# A minibinder against a Roseateles PIN domain nuclease

An arginine on one of the target's helices marked this site, offering a positive charge beside a largely hydrophobic patch of leucines, proline and phenylalanine. The target was a PIN domain nuclease from Roseateles, and the binder was a 64-residue miniprotein. All structures and binding outcomes here were computational predictions rather than measurements, and only experiments could confirm them.

Target sequence: MKAVQARRVVLDLPLLLQALLCSDDAAQALRQAWQSGACVPLVNAEMAQALITALRFPRLALSEVQQQELLADFLPYAEVVGPPAQADRRRSREASHALELALSQHAKAELWLCSDPALRLRGQRLISRRQLPGLKGVSGEEFLAGLSSAGHDVTG

Starting binder: SEEERKKQERIEKIFDDLFSLRNEAKKSGNSKRADEVMAQIVGLMVNPDVTLEELDEYVEFINQ

Backbone model:
């Protein structure tokens, strides 16, 4: 079981948006990973609302149908994590919604995917301060390389 | 404040330019370029605390 268990991951919102909106190899590989079950993306209400709001950005010019199709590419594959027993509204200003979810012990997140190196370093420092040894901040590229090393890809 | 208003106006101009670049790339069939521009767009979309230095970096991207 544990040797084949899919990693529980939280995608930072910019990376999630790129994965949904872009056509490059990295975006496709990320979508394939969560759609095939190679990872389990985690989401909470705040992240889902932020994703919905981002897809409604007027300049994206997405129809309601297109917005629903993009949400359907992700949300059905995500595990919904409920709120913690104690909410802290101010913590979201110091960390993205995704990092805050990853830092929640009840989420049992294993990877926080964040593209920006500076934010990833700061997030990793916070992860260490919270004493969460089972959680690591990685880039999308590092995550995808890890899947290839584990033999999940057929592309070799 | 007045400084916040000027910053927001600058952000809107940067969005206008980024989306124009993306639309041009899409029309020319350059999907790789369109995706590169989209990465800039989504980064700005989710960063309410963007700094003036970061905005300068967006302008540099636009002008290359």
């Amino acid at each position: 079981m544990k040797a084949v268990q899919a990693r529980r991951v939280v995608l930072d919102l910019p990376l999630l948006l790129q994965a949904l909106l872009c056509s490059d190899d990295a975006a496709q590989a990320l979508r394939q990973a969560w759609q095939s079950g190679a990872c389990v993306p985690l989401v909470n209400a705040e992240m889902a609302q932020a994703l919905i709001t981002a897809l409604r950005f007027p300049r994206l010019a997405l129809s309601e149908v297109q917005q629903q199709e993009l949400l359907a590419d992700f949300l059905p594959y995500a595990e919904v994590v409920g709120p913690p027993a104690q909410a802290d509204r101010r913590r979201s200003r110091e960390a993205s919604h995704a990092l805050e979810l990853a830092l929640s012990q009840h989420a049992k997140a294993e990877l926080w995917l964040c593209s920006d190196p500076a934010l990833r370093l700061r997030g990793q420092r916070l992860i260490s301060r919270r004493q969460l040894p089972g959680l690591k901040g990685v880039s999308g590229e590092e995550f995808l390389a890890g899947l290839s090393s584990a033999g999940h890809d057929v592309t070799g | 404040s007045e400084e916040e208003r000027k910053k927001q106006e600058r952000i809107e101009k940067i969005f206008d330019d980024l989306f124009s670049l993306r639309n041009e790339a899409k029309k020319s069939g350059n999907s790789k370029r369109a995706d590169e521009v989209m990465a800039q767009i989504v980064g700005l979309m989710v960063n309410p605390d963007v700094t003036l230095e970061e905005l300068d970096e967006y302008v540099e991207f636009i002008n290359q």

The binder's first helix faced target Phe57, Arg59 and Leu60. Its second helix lay along the target stretch from Leu13 to Asp24 and also reached Ala54, Phe57 and Leu60. Each candidate was built on, and compared with, the best design so far, called the working design.

## Leucine in place of Phe19

Binder Phe19, which rested against target Phe57, Arg59 and Leu60, became leucine. The calculation strongly disfavored this candidate, and no reliable bound arrangement emerged. Leucine kept the hydrophobic character but probably could not replace the ring's broad, flat surface.

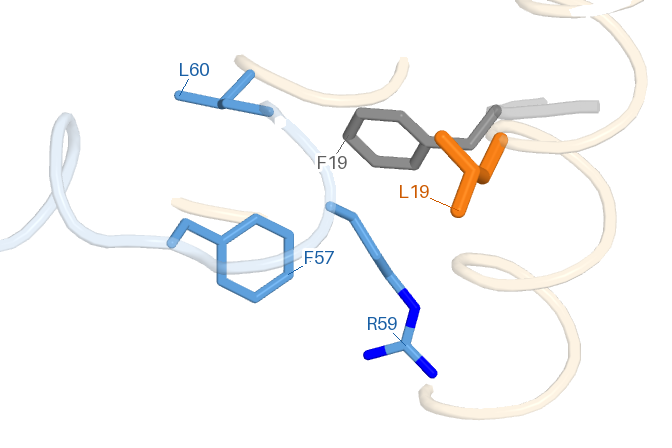
Leucine in place of Phe19 near target Phe57, Arg59 and Leu60, with the old side chain gray, the new one orange and target residues blue. Only one of the repeated predictions is pictured each time, with dashes for its possible hydrogen bonds; the discussion ignores those that don't recur across predictions.

## Histidine in place of Phe19

Histidine was tried at the same position, where phenylalanine met target Phe57, Arg59 and Leu60. The modelled interaction got much weaker, and the binder's placement was again uncertain. A smaller, polar ring seemed a poor substitute in these mostly hydrophobic surroundings.

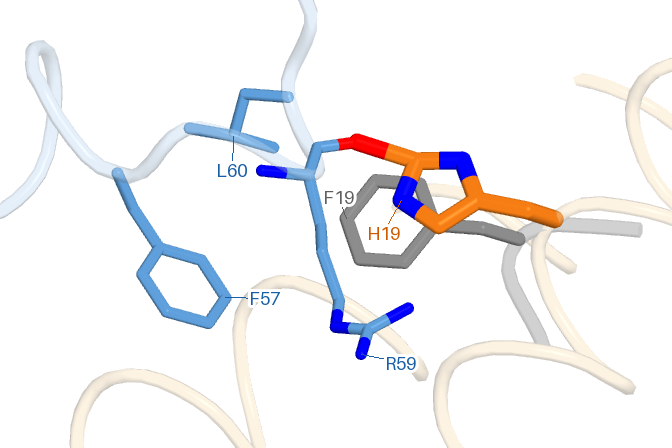
Histidine in place of Phe19, with target Phe57, Arg59 and Leu60.

## Leucine in place of Val46

On the binder's second helix, Val46 touched target Leu13 and Pro14. Swapping it for leucine was expected to hurt badly. Leucine reached target Leu17 as well, but binder Phe19 lost target Phe57, suggesting that the extra bulk shifted the binder.

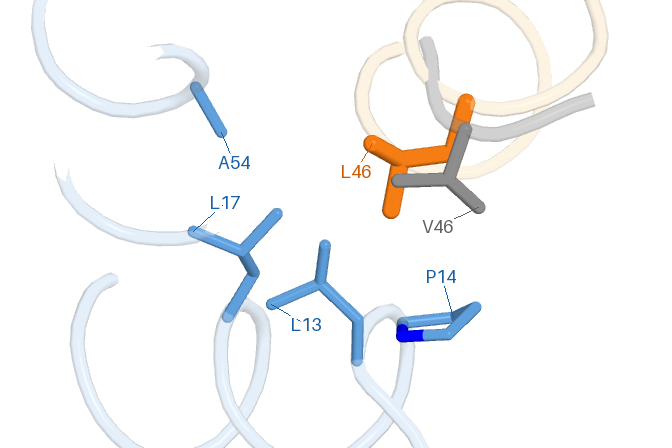
Leucine in place of Val46, with target Leu13, Pro14, Leu17 and Ala54.

## Glutamine in place of Glu12

Binder Glu12 formed a salt bridge with target Arg59. With glutamine there, the modelled interface deteriorated. The amide still made a hydrogen bond to the arginine, so the missing charge attraction was the likely cost.

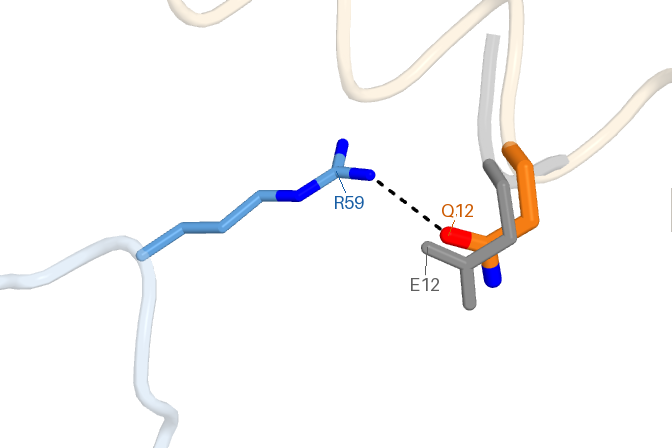
Glutamine in place of Glu12, with target Arg59.

## Glutamate in place of Phe15

This candidate put glutamate at binder position 15, where phenylalanine lay against target Phe57 and Arg59. The modelled interaction became far weaker. Glutamate only grazed those residues, and binder Glu12 lost its salt bridge to Arg59. Another acid near the arginine apparently could not make up for the ring.

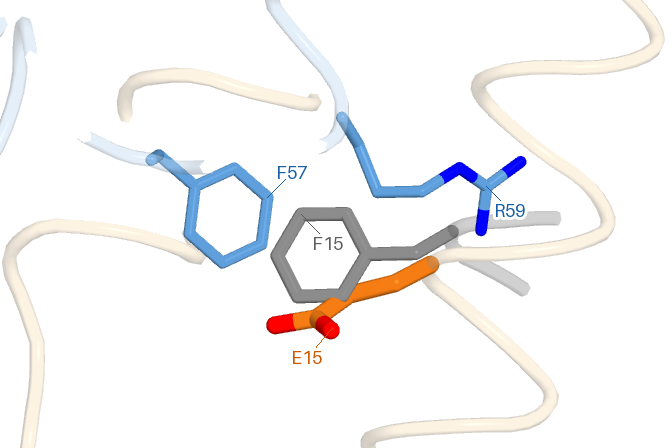
Glutamate in place of Phe15, with target Phe57 and Arg59.

## Isoleucine in place of Val46

Isoleucine added a single carbon to binder Val46, the neighbor of target Leu13 and Pro14. The swap was heavily disfavored by the calculation. Its partners were unchanged, so the contacts did not explain the loss, though the similar result with leucine hinted at limited room.

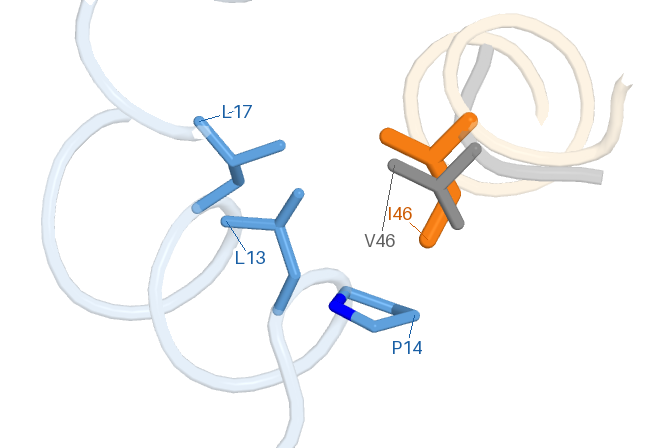
Isoleucine in place of Val46, with target Leu13, Pro14 and Leu17.

## Asparagine in place of Asp35

Binder Asp35 touched target Cys22 and hydrogen-bonded to the backbone of Ser23 and Asp24, despite sitting near Asp24's negative charge. On changing it to asparagine, the modelled interface deteriorated sharply. Only the Cys22 contact survived. The carboxylate's hold on the loop backbone seemingly outweighed any repulsion.

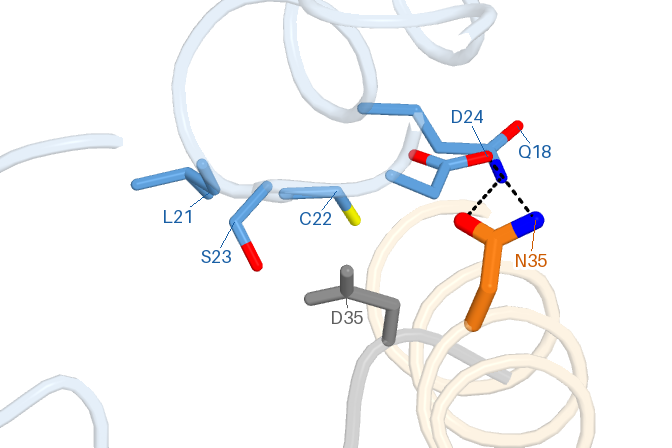
Asparagine in place of Asp35, with target Gln18, Leu21, Cys22, Ser23 and Asp24.

## Histidine in place of Phe15, isoleucine in place of Met38

Histidine replaced binder Phe15, which contacted target Phe57 and Arg59, while isoleucine replaced binder Met38, which contacted target Cys22 and Leu60. The pair was expected to hurt. Histidine kept the ring's partners, isoleucine traded Leu60 for Leu21, and binder Val42 lost target Gln18. Either the more polar ring or the shorter, branched chain could have been responsible.

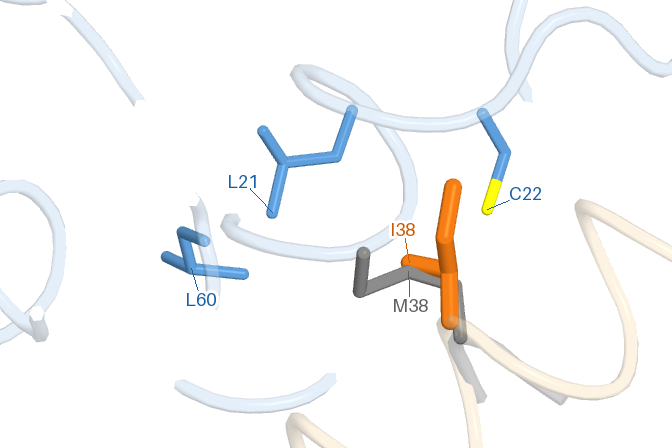
Isoleucine in place of Met38, with target Leu21, Cys22 and Leu60.

## Tyrosine in place of Asp35

Tyrosine took over from binder Asp35, which met target Cys22 and bonded to the Ser23 and Asp24 backbone. The modelled interaction weakened greatly. Tyrosine touched target Gln18, Cys22 and Asp24 and made a backbone hydrogen bond with Gln18, but the original loop bonds vanished. Binder Met38 also lost target Leu60, and binder Ala39 lost Gln18, as though the ring had displaced the helix.

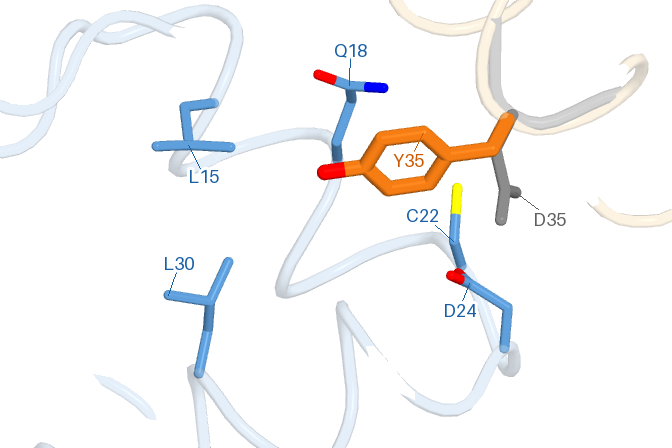
Tyrosine in place of Asp35 near target Gln18, Cys22 and Asp24, with the old binder laid onto the new pose.

## Asparagine in place of Glu12, tyrosine in place of Phe19

Binder Glu12, the salt-bridge partner of target Arg59, became asparagine, and binder Phe19, against target Phe57, Arg59 and Leu60, became tyrosine. The calculation disfavored the combination by a wide margin and gave no dependable pose. Both the lost charge and the added hydroxyl were plausible causes.

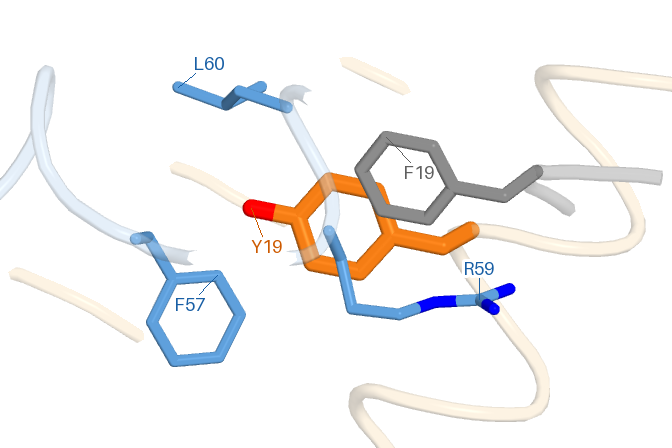
Tyrosine in place of Phe19, with target Phe57, Arg59 and Leu60.

## Tyrosine in place of Phe15, isoleucine in place of Val42

Tyrosine replaced binder Phe15, beside target Phe57 and Arg59, and isoleucine replaced binder Val42, which touched target Pro14, Leu17 and Gln18. The modelled interface improved, and this candidate became the working design. Tyrosine preserved the aromatic contacts, while isoleucine kept valine's partners and added target Leu21. Fuller hydrophobic packing may have contributed, but neither swap was tested alone.

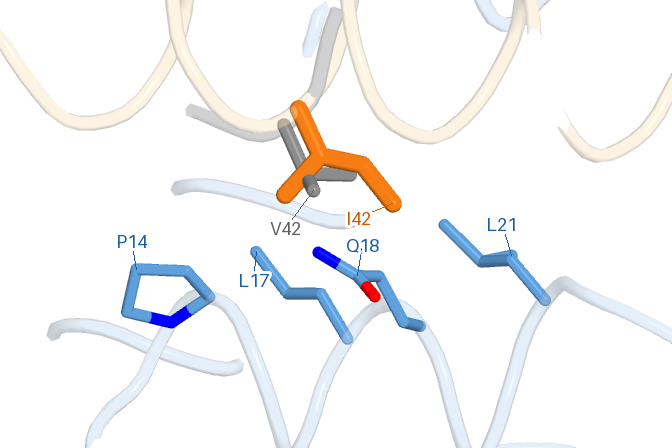
Isoleucine in place of Val42, with target Pro14, Leu17, Gln18 and Leu21.

## Tryptophan in place of Phe19, valine in place of Met38

Tryptophan went in for binder Phe19, which met target Phe57, Arg59 and Leu60, and valine for binder Met38, which lay by target Cys22 and Leu60. Together they were expected to hurt severely. The binder could not be placed with confidence. The larger ring may have crowded the site, or valine may have left a gap.

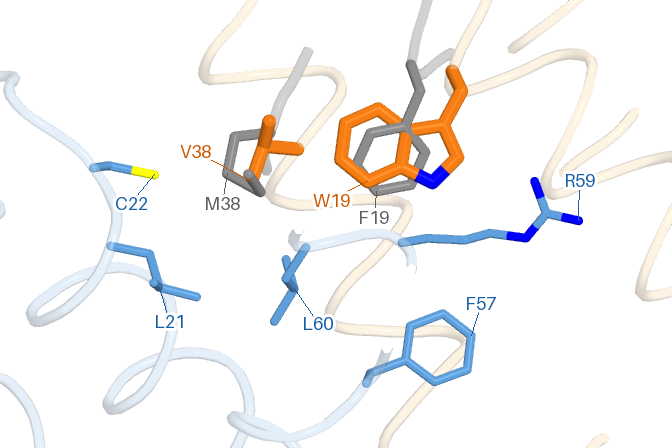
Tryptophan in place of Phe19 and valine in place of Met38, with target Leu21, Cys22, Phe57, Arg59 and Leu60.

## Valine in place of Ala39

Binder Ala39, whose methyl group touched target Gln18, became valine. The modelled interaction got stronger, and the swap joined the working design. Gln18 remained the only partner, and the larger side chain presumably covered more of it.

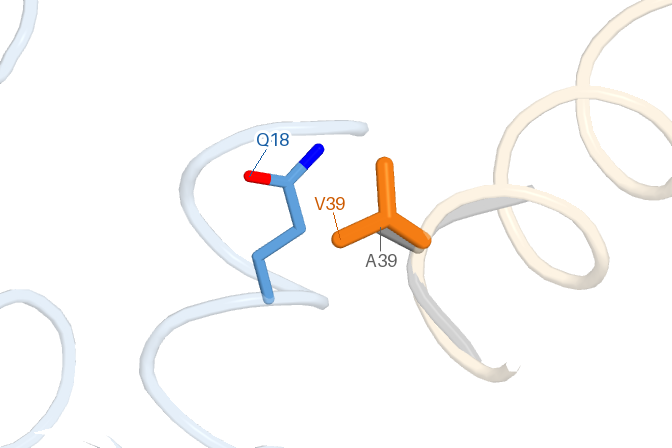
Valine in place of Ala39, with target Gln18.

## Valine in place of Ile11

Binder Ile11 had no persistent contact with the target. Shortening it to valine left the modelled interaction essentially unchanged, and isoleucine stayed. Valine made no lasting contact either, consistent with a position outside the interface.

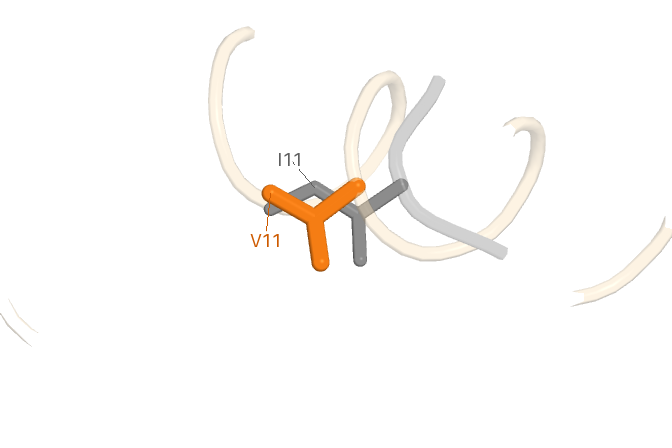
Valine in place of Ile11, with no target residue close enough to draw.

## Threonine in place of Val46

Binder Val46, against target Leu13 and Pro14, was swapped for threonine. The calculation favored this candidate, which became the working design. The partners stayed the same, leaving the gain unexplained by contacts. Unlike leucine and isoleucine, threonine roughly matched valine's size, so a compact side chain appeared to matter more than hydrophobicity.

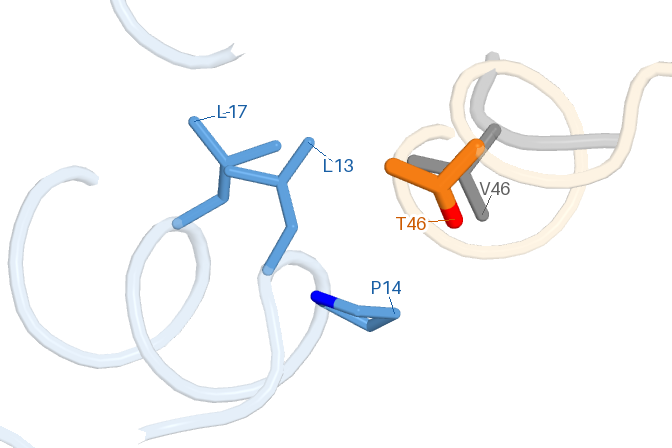
Threonine in place of Val46, with target Leu13, Pro14 and Leu17.

## Phenylalanine in place of Ile42

Phenylalanine replaced binder Ile42, which sat among target Pro14, Leu17, Gln18 and Leu21. The modelled interface deteriorated markedly. The ring added target Cys22, but binder Phe19 lost target Leu60, binder Met38 lost a contact it had gained with Leu21, and binder Asp35 lost its bond to the Asp24 backbone. The ring probably overfilled the space.

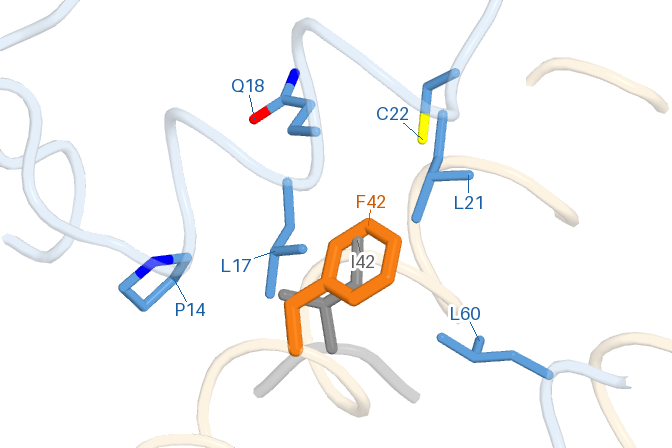
Phenylalanine in place of Ile42, with target Pro14, Leu17, Gln18, Leu21, Cys22 and Leu60.

## Aspartate in place of Tyr15

Binder Tyr15, lying against target Phe57 and Arg59, became aspartate. This was expected to hurt a great deal. Aspartate formed a salt bridge with Arg59, but binder Glu12 lost its own, and binder Met45 lost target Ala54. As with glutamate, the acid seemed to sacrifice aromatic packing while unsettling an existing charge pair.

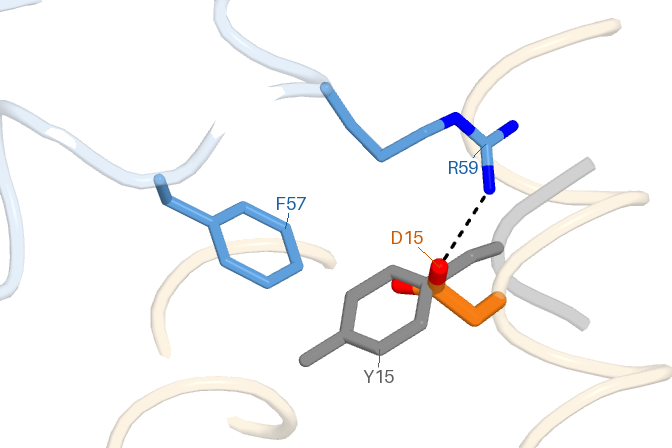
Aspartate in place of Tyr15, with target Phe57 and Arg59.

## Leucine in place of Val39

Leucine was tried for binder Val39, which touched target Gln18. The calculation had no clear preference, so valine was retained. Leucine also met Gln18, while binder Met38 lost target Leu21. Growth beyond valine apparently brought no net benefit.

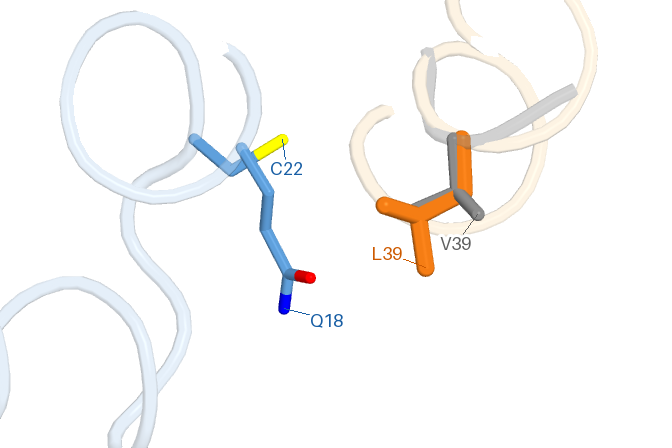
Leucine in place of Val39, with target Gln18 and Cys22.

## Glutamine in place of Asp35

Glutamine replaced binder Asp35, which touched target Cys22 and bonded to the Ser23 and Asp24 backbone and now to Ser23's side chain too. The modelled interaction got far weaker. Glutamine touched Cys22 and Asp24 without those hydrogen bonds, and binder Met38 lost target Leu60. Like asparagine and tyrosine, it suggested that the loop suited a short, charged acceptor.

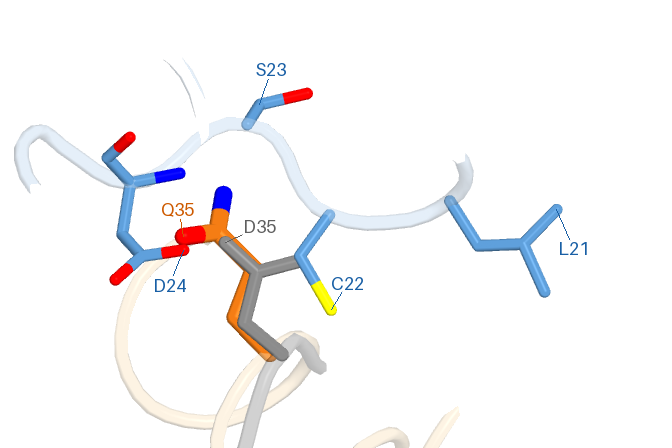
Glutamine in place of Asp35, with target Leu21, Cys22, Ser23 and Asp24.

## The final design

The best design overall carried tyrosine in place of Phe15, valine in place of Ala39, isoleucine in place of Val42 and threonine in place of Val46. The calculation favored it strongly over the start and placed it on the target with confidence.

Final binder: SEEERKKQERIEKIYDDLFSLRNEAKKSGNSKRADEVMVQIIGLMTNPDVTLEELDEYVEFINQ

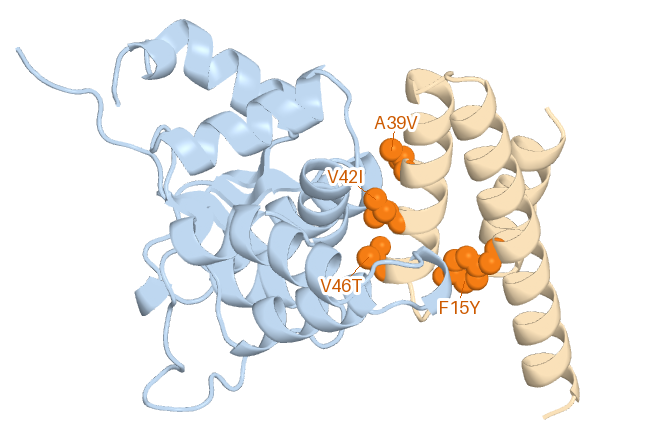
The final complex, with the target pale blue, the binder pale orange and the side chains that differ from the start as orange spheres.

## What the predictions favored at this site

Around target Phe57, Arg59 and Leu60, the predictions favored acids and aromatic rings in distinct places. Binder Glu12 and Asp16 paired with the arginine, though Asp16 was never varied. Position 15 suited tyrosine or phenylalanine, and no candidate that replaced Phe19 gave a reliable pose.

On the binder's second helix, they favored Asp35 for hydrogen bonding to the target loop, valine or leucine at 39 against target Gln18, a medium branched chain at 42, and compact threonine at 46 against target Leu13 and Pro14. Binder Met38 and Met45 both reached target Leu60, but Met38 was changed only in paired swaps and Met45 not at all.

The changes to avoid, by these predictions, were removing the charge at binder position 12 or 35, putting an acid at 15, replacing Phe19 with leucine or histidine, and adding an aromatic ring at 42 or extra bulk at 46.